Amid the greasy and uncharged polar side chains of this site sat a single charged one, a lysine. It belonged to the phage tail tape measure protein from Enterobacteriaceae, and around it lay the tyrosines, leucines, valines and backbone-exposing loops that a binder would have to cover. The structures and the outcomes in this talk were all computed; nothing was measured.

The target chain, possibly one domain of the protein, read: MTSISQSIDPLVQFSRETGVAIETIQTLGYAASVNGSSVDALQASLGEMTKRVGEFVSTGEGEAKDVAERLGLQFKDMNGQVKNSDAIFRELADKLHGMSQAEKFSVLDKMGIDRSMVQLLSMTGEEISSLQNKAEALGVVTQDQADQFAAYNDSLTHARERI

The binder was a 93-residue minibinder, and it began as: DDLIAELIYYANEFRENPSDEAARKLREVLARFKKAGGFDKTERKMVRFVDKILKILSSGDSDDAEIQFLFNRLELDEQILAAELEARRRRRR

This is the structural model for those sequences.
């Protein structure tokens, strides 16, 4: 098995599958890693949360229903669009603030969020945003750079297939 | 092309085995890059980021999480530039 080193292709694929911007995946990954979790746990949690939020928004049912109703979470913005997952994540953290550890774990389980994320999600949304801003200042791979990488790979694929 | 291949190599060596010697080698490549000129936007972005990493780490203020994040980002830049370099070489052939 190769190391856990990062690669651009899996990052882009995850972004497309979840609708989470690759910049956000990187900045929340940093925030998770400094708060007792990992990039892998963050990505798994974002994937499950996105799925469960989508189920509730589209059908009115699912595991996220109980959380949304009990905590008063709004998954849609003022325009009726599903909020970005980082906004939902920060709002969830704000709602969890002050809950007992048992209550926090119950909410995380219903949202499909890995238990290692509890430390990050015990911060305020503003504190999470501050960590994301720090990661952005350190430097992230942008969507434009990822698109450039994809263009180079298309060129390499054609070269390998030449007759 | 050779200078950019050295940048990728020594950035990888520095990331895999951080040391004063690895940093010195990488700074030597940066100095040669600044003299040479004529690089595209992708190449210049990686050079600027390597220069940024070396300055941040030389300050001694970074914790392990910041260092790991910077190294992860450097690895991604290495992949981007390596793909560009290989694509360019194959078009010449």
């Amino acid at each position: 098995m190769t190391s856990i080193s990062q690669s651009i292709d899996p990052l882009v694929q995850f972004s497309r599958e979840t609708g989470v911007a690759i910049e956000t995946i990187q900045t929340l990954g940093y925030a998770a890693s400094v708060n007792g979790s990992s990039v892998d746990a963050l990505q798994a949690s974002l994937g499950e949360m996105t799925k469960r939020v989508g189920e509730f928004v589209s059908t009115g049912e699912g595991e996220a229903k109980d959380v949304a109703e009990r905590l008063g979470l709004q998954f849609k913005d003022m325009n009726g669009q599903v909020k970005n997952s980082d906004a939902i994540f920060r709002e969830l953290a704000d709602k969890l603030h002050g809950m007992s550890q048992a209550e926090k774990f119950s909410v995380l389980d219903k949202m499909g969020i890995d238990r290692s994320m509890v430390q990050l999600l015990s911060m305020t949304g503003e504190e999470i945003s501050s960590l994301q801003n720090k990661a952005e200042a350190l430097g992230v791979v942008t969507q434009d750079q990822a698109d450039q990488f994809a263009a180079y790979n298309d060129s390499l694929t054609h070269a390998r297939e030449r007759i | 092309d050779d200078l950019i291949a050295e940048l990728i190599y020594y950035a990888n060596e520095f990331r895999e085995n951080p040391s004063d010697e690895a940093a010195r080698k990488l700074r030597e490549v940066l100095a040669r890059f600044k003299k040479a000129g004529g690089f595209d936007k992708t190449e210049r972005k990686m050079v600027r980021f390597v220069d940024k990493i070396l300055k941040i780490l030389s300050s001694g203020d970074s914790d392990d999480a910041e260092i790991q994040f910077l190294f992860n980002r450097l690895e991604l830049d290495e992949q981007i530039l390596a793909a560009e370099l290989e694509a360019r070489r194959r078009r010449r052939r």

The lysine was the target's Lys134. The binder met the site with its third and fourth helices. On helix 4, Phe69 lay against the target's Gln26, Tyr30, Ala135, Leu138 and Gly139, while Leu76 and Ile80 covered Ile8 and its neighbours. On helix 3, Lys52 hydrogen-bonded to the target's backbone at Ala137 and Leu138. This design was the first baseline, and every mutation below was made in the binder.

The first mutant put arginine in place of Ala65 and leucine in place of Ala83, both on helix 4. The modelled interface deteriorated. Ala65 had packed on the target's Val34; Arg65 kept that contact and added a hydrogen bond to Val34's backbone. Leu83 held Ala83's partners, Phe149 and Tyr152, and also reached Asn153 and Leu156. More contact did not mean a better prediction, perhaps because both side chains were bulky replacements for small ones, and the pair could not be separated. The baseline stayed.

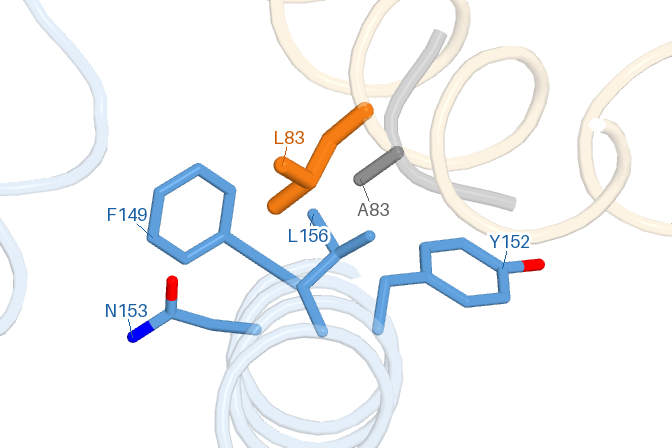
Leucine in place of the binder's Ala83, old side chain gray and new one orange, with the target's Phe149, Tyr152, Asn153 and Leu156 in blue. Throughout, dashed lines are the polar contacts of just the one model drawn; some don't hold up in repeat predictions, and the text doesn't count them.

The second mutant carried tyrosine in place of Phe49 on helix 3. The modelled interface held level with the baseline, which was kept. Phe49 had only brushed the target's Leu138, and Tyr49 made no lasting contact at all. With so little at stake there, a near-neutral result was probably to be expected.

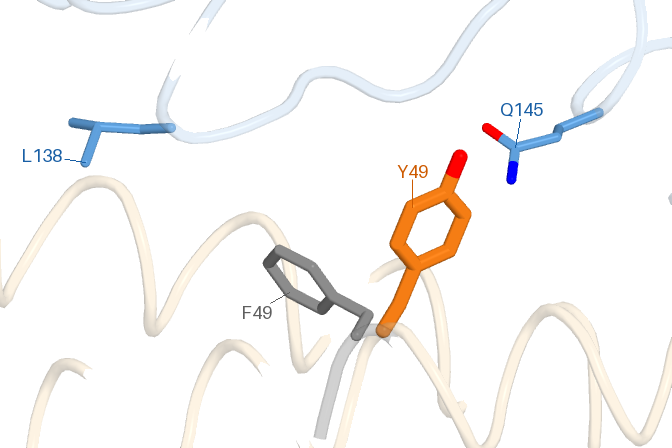
Tyrosine in place of the binder's Phe49, with the target's Leu138 and Gln145.

Then came glutamate in place of Lys52, on helix 3, and the modelled interface deteriorated. The lysine's hydrogen bonds to the target's backbone at Ala137 and Leu138 vanished, and Glu52 found no steady partner. Hydrogen bonds from the binder's Thr42 and Glu84 to the target's Tyr152 went too. The likely reason was the reversed charge, which left a side chain unable to replace the lysine's bonds. The baseline was unchanged.

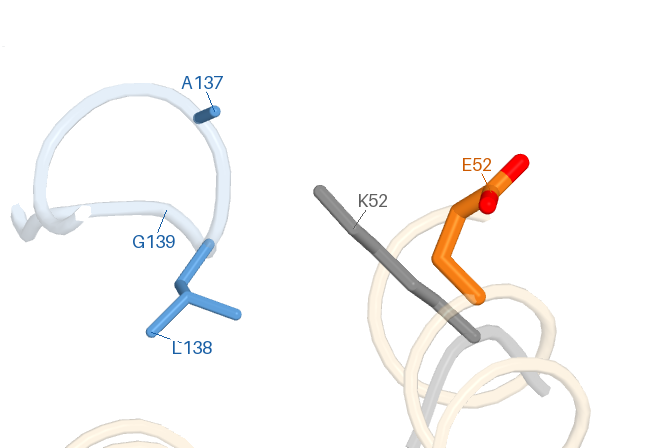
Glutamate in place of the binder's Lys52, with the target's Ala137, Leu138 and Gly139.

Isoleucine in place of Leu54, also on helix 3, left the modelled interface about where it had been, and the baseline stood. Neither side chain steadily touched the target, and the two are similar in size and greasiness, which probably explains the indifference.

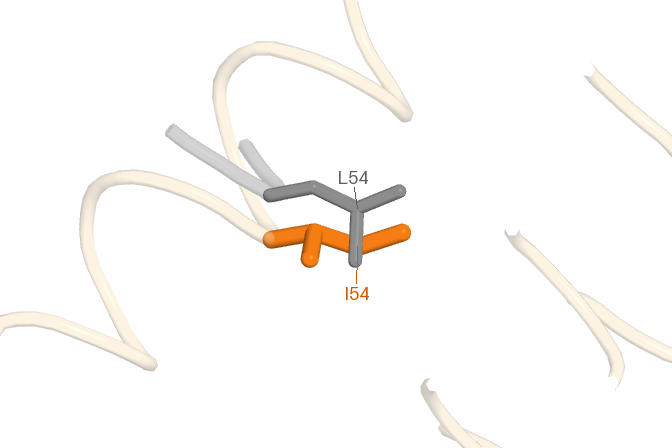
Isoleucine in place of the binder's Leu54, with no target residue close enough to be drawn.

The following mutant combined four mutations on helix 4: leucine in place of Phe69, glutamine in place of Asn72, glutamate in place of Asp77 and arginine in place of Glu84. The modelled interface deteriorated sharply. The model could not place this mutant reliably, so its new contacts could not be read. In the baseline, Phe69 had its broad set of partners, Glu84 hydrogen-bonded to the target's Tyr152, and Asn72 and Asp77 only grazed Gln6 and Gln145. Losing the large aromatic may have contributed, but four mutations together allowed no firm assignment. The baseline survived.

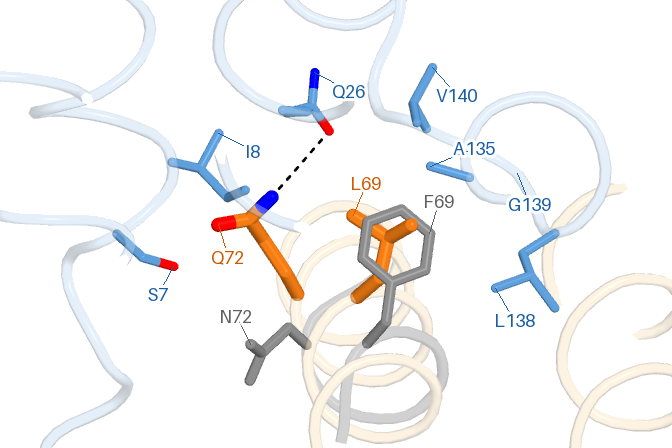
Leucine in place of the binder's Phe69 and glutamine in place of Asn72, with the target's Ser7, Ile8, Gln26, Ala135, Leu138, Gly139 and Val140.

Leucine in place of Phe69 returned, now with valine in place of Ile80 on the same helix. Again the modelled interface deteriorated sharply. Leu69 kept the target's Tyr30, Ala135 and Leu138 but lost Gln26 and Gly139; Val80 kept Phe149 but lost Ile8. Both replacements were smaller, and the likeliest reading was that they covered less of the site, though neither could be blamed alone. The baseline was retained.

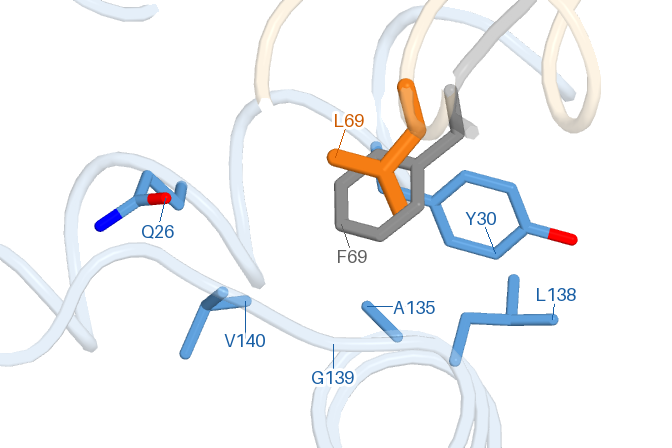
Leucine in place of the binder's Phe69, with the target's Gln26, Tyr30, Ala135, Leu138, Gly139 and Val140.

Phenylalanine in place of Glu66, on helix 4, was tried by itself, and the modelled interface deteriorated. Glu66 had packed on the target's Leu138; Phe66 packed on Leu138, Tyr30 and Lys134. The gain in contact was offset elsewhere, where Thr42 lost its hydrogen bond to Tyr152 and Phe69 its contact with Gly139. Giving up a negative charge close to the target's lysine may also have cost something. The baseline did not move.

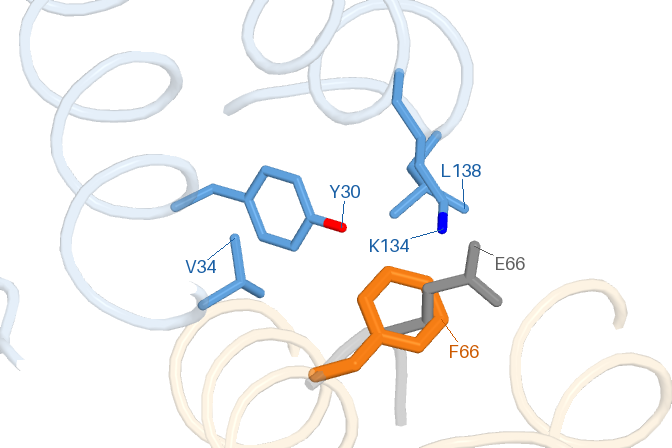
Phenylalanine in place of the binder's Glu66, with the target's Tyr30, Val34, Lys134 and Leu138.

Two helix 4 mutations came next: aspartate in place of Asn72 and alanine in place of Arg90. The modelled interface improved, and this mutant became the new baseline. Asn72 had scarcely reached the target's Gln6, whereas Asp72 hydrogen-bonded to it. Arg90 had packed on Leu156, and Ala90 was left at the edge of Leu156 and Ala159. The new polar contact could account for the gain, but the two mutations were never tested apart.

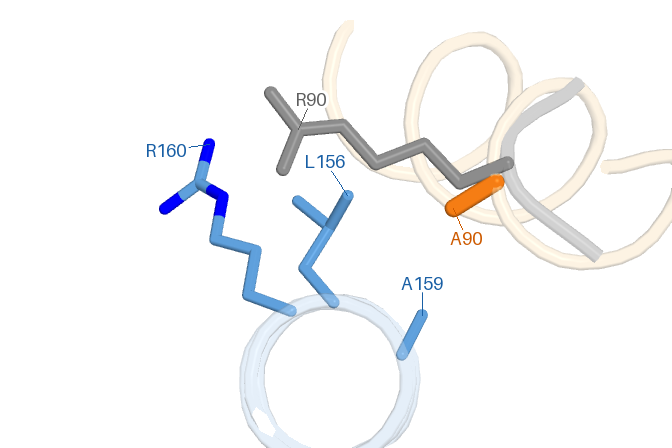
Alanine in place of the binder's Arg90, with the target's Leu156, Ala159 and Arg160.

On that baseline, tyrosine replaced Ala87 on helix 4, and the modelled interface deteriorated. Ala87 had packed on the target's Tyr152; Tyr87 packed on Tyr152, Ser155 and Leu156. Meanwhile the binder's Glu66 lost its salt bridge with Lys134. The larger side chain may simply have been too big for the spot. The baseline carried on.

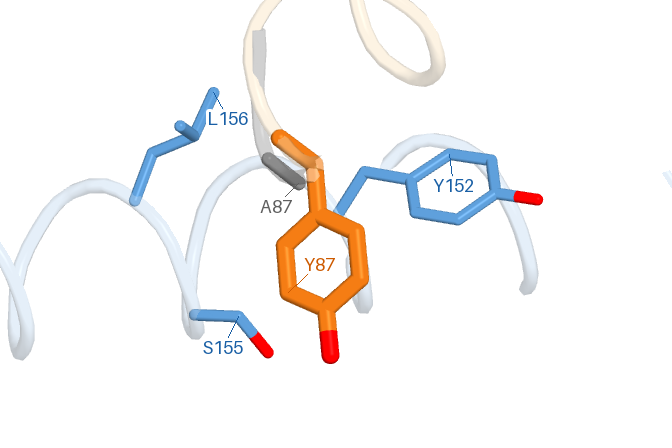
Tyrosine in place of the binder's Ala87, with the target's Tyr152, Ser155 and Leu156.

A double mutant then placed phenylalanine at Lys52 and leucine at Glu66. The modelled interface deteriorated sharply, and the binder's position could not be predicted with confidence. Beforehand, Lys52 had bonded to the target's backbone at Ala137 and Leu138, and Glu66 had paired with Lys134. Both mutations swapped a charged side chain for a greasy one, which probably gave up those polar contacts. The baseline remained.

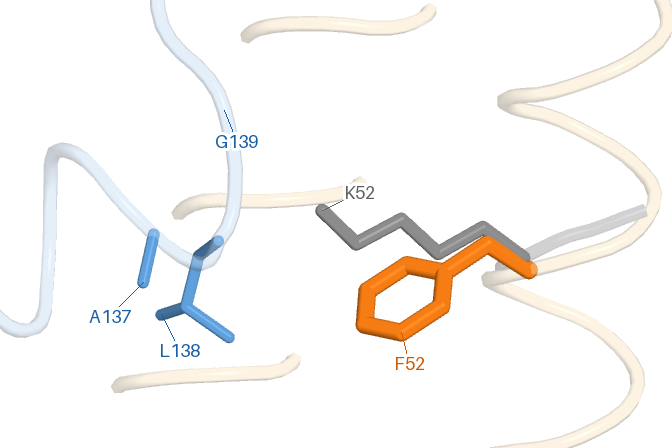
Phenylalanine in place of the binder's Lys52, laid onto the earlier design's pose, with the target's Ala137, Leu138 and Gly139.

Phenylalanine in place of Asp77, on helix 4, was a single mutation, and with it the modelled interface improved. It became the baseline. Asp77 had hardly met the target's Gln145; Phe77 packed on both Gln145 and Val141. Nearby, the binder's Arg73 left Val140 and bonded to Gln26 instead. A large aromatic plausibly suited greasy Val141 better than a small charged side chain.

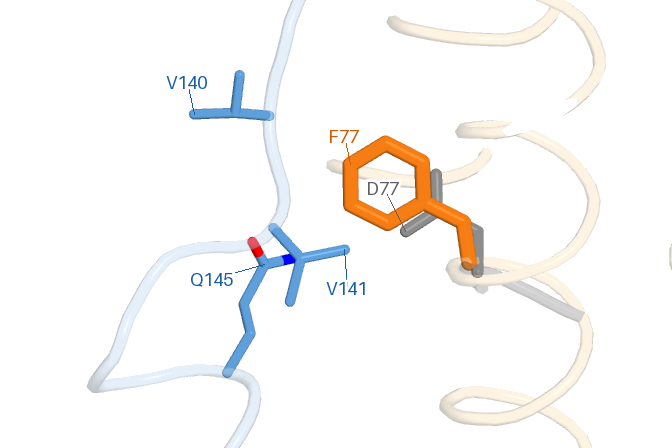
Phenylalanine in place of the binder's Asp77, with the target's Val140, Val141 and Gln145.

Another quadruple mutant followed on helix 4: aspartate in place of Glu66, asparagine in place of Phe69, glycine in place of Asp72 and leucine in place of Arg91. The modelled interface deteriorated sharply. Asp66 traded packing on the target's Leu138 for a hydrogen bond to Tyr30. Asn69 kept Tyr30 but lost Ala135 and Leu138, Gly72 all but lost Gln6, and Leu91 lost a hydrogen bond to Ser155. A small polar side chain at 69 was probably a poor match for that greasy patch, though the blame was shared among four. The baseline was left as it was.

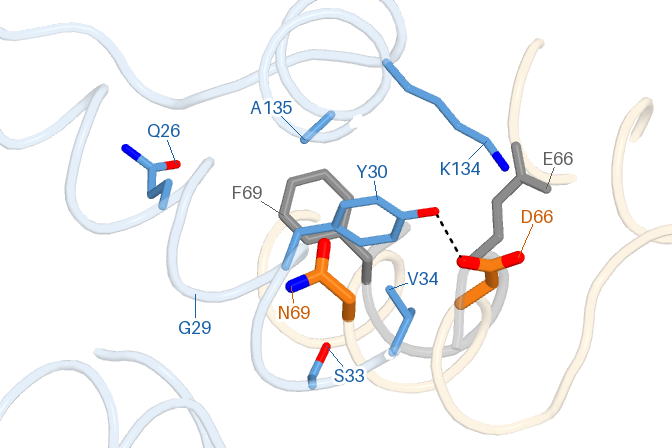
Asparagine in place of the binder's Phe69 and aspartate in place of Glu66, with the target's Gln26, Gly29, Tyr30, Ser33, Val34, Lys134 and Ala135.

Four more helix 4 mutations arrived together: tyrosine in place of Phe77, glutamate in place of Gln79, tryptophan in place of Glu84 and methionine in place of Glu86. The modelled interface improved, and this mutant took over as the baseline. Tyr77 gave up Val141 but gained a hydrogen bond to the target's Gln145. Glu79 bonded to Ser7 and to Ile8's backbone, and packed on Ile8 and Phe149. Trp84 exchanged a hydrogen bond to Tyr152 for packing alone, and Met86 still packed on Leu156. Greasier side chains beside Tyr152 and Leu156 may have helped, but no single mutation could claim the gain.

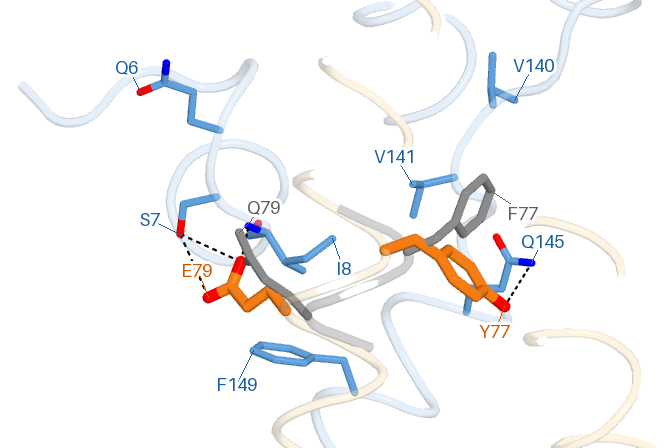
Glutamate in place of the binder's Gln79 and tyrosine in place of Phe77, with the target's Gln6, Ser7, Ile8, Val140, Val141, Gln145 and Phe149.

Valine in place of Ala65, on helix 4, came out about even with the baseline, which was kept. Ala65 had packed on the target's Val34, and Val65 added Tyr30 and Ser33. Elsewhere, Thr42, Met46 and Phe49 lost packing contacts on the target, a possible reason that the extra reach brought no net gain.

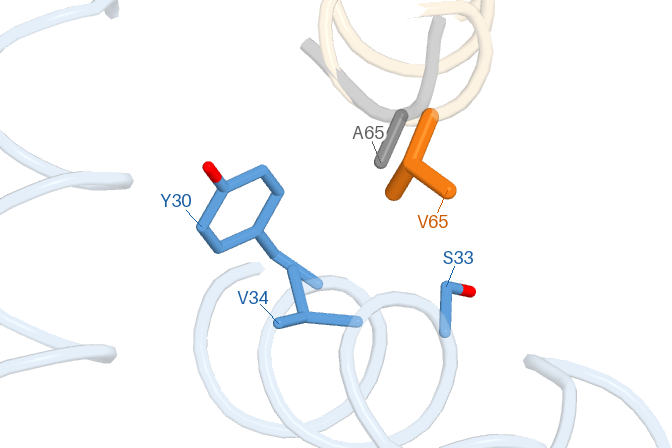
Valine in place of the binder's Ala65, with the target's Tyr30, Ser33 and Val34.

The next mutant joined glutamate in place of Lys52 on helix 3 to three mutations on helix 4: valine in place of Leu70, proline in place of Glu75 and valine in place of Glu79. The modelled interface deteriorated sharply, with no trustworthy placement to inspect. The baseline's Lys52 had bonded to the target's Ala137 backbone, Leu70 had packed on Leu138, Glu75 on Gln6, and Glu79 had bonded to Ser7 and Ile8. The charge reversal at 52 had already looked unfavorable alone, so it may have contributed here. The baseline held.

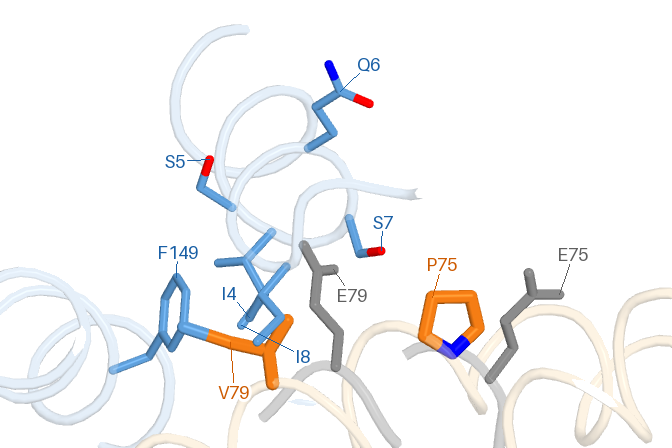
Valine in place of the binder's Glu79 and proline in place of Glu75, with the target's Ile4, Ser5, Gln6, Ser7, Ile8 and Phe149.

That closed the series, and the best design was the baseline set by the mutant with Tyr77, Glu79, Trp84 and Met86, which also carried Asp72 and Ala90. Its predicted binding was far better than the starting design's.

The best design read: DDLIAELIYYANEFRENPSDEAARKLREVLARFKKAGGFDKTERKMVRFVDKILKILSSGDSDDAEIQFLFDRLELYEEILAAWLMARRARRR

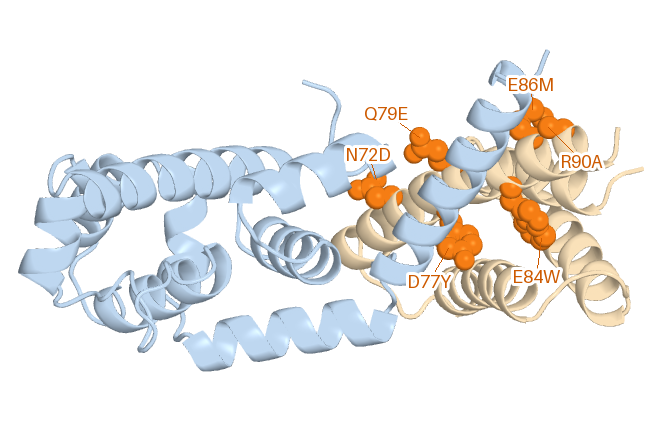
The whole final complex, target in pale blue and binder in pale orange, with the side chains that differ from the start as orange spheres.

What, then, did the predictions favor against this target? They favored a large aromatic at binder position 69, over the target's Tyr30, Ala135 and Leu138; leucine and asparagine appeared there only in combinations that fared badly. They favored lysine at 52, for the backbone at Ala137, and glutamate at 66, near Lys134. Losing either charge alone was unfavorable. At 77 an aromatic was preferred to aspartate: phenylalanine helped by itself, and tyrosine was part of a later gain. Aspartate at 72, glutamate at 79, tryptophan at 84, methionine at 86 and alanine at 90 belonged to improved designs, but their separate worth stayed unknown. Alanine was the safer choice at 87, where tyrosine did harm, and probably at 83, where leucine was tried only alongside another mutation. Position 65 tolerated valine, and positions 49 and 54 tolerated modest swaps. The things to avoid were reversed or lost charge at 52 and 66, a shrunken side chain at 69, and the assumption that a bulkier residue with more contacts must improve the predicted binding.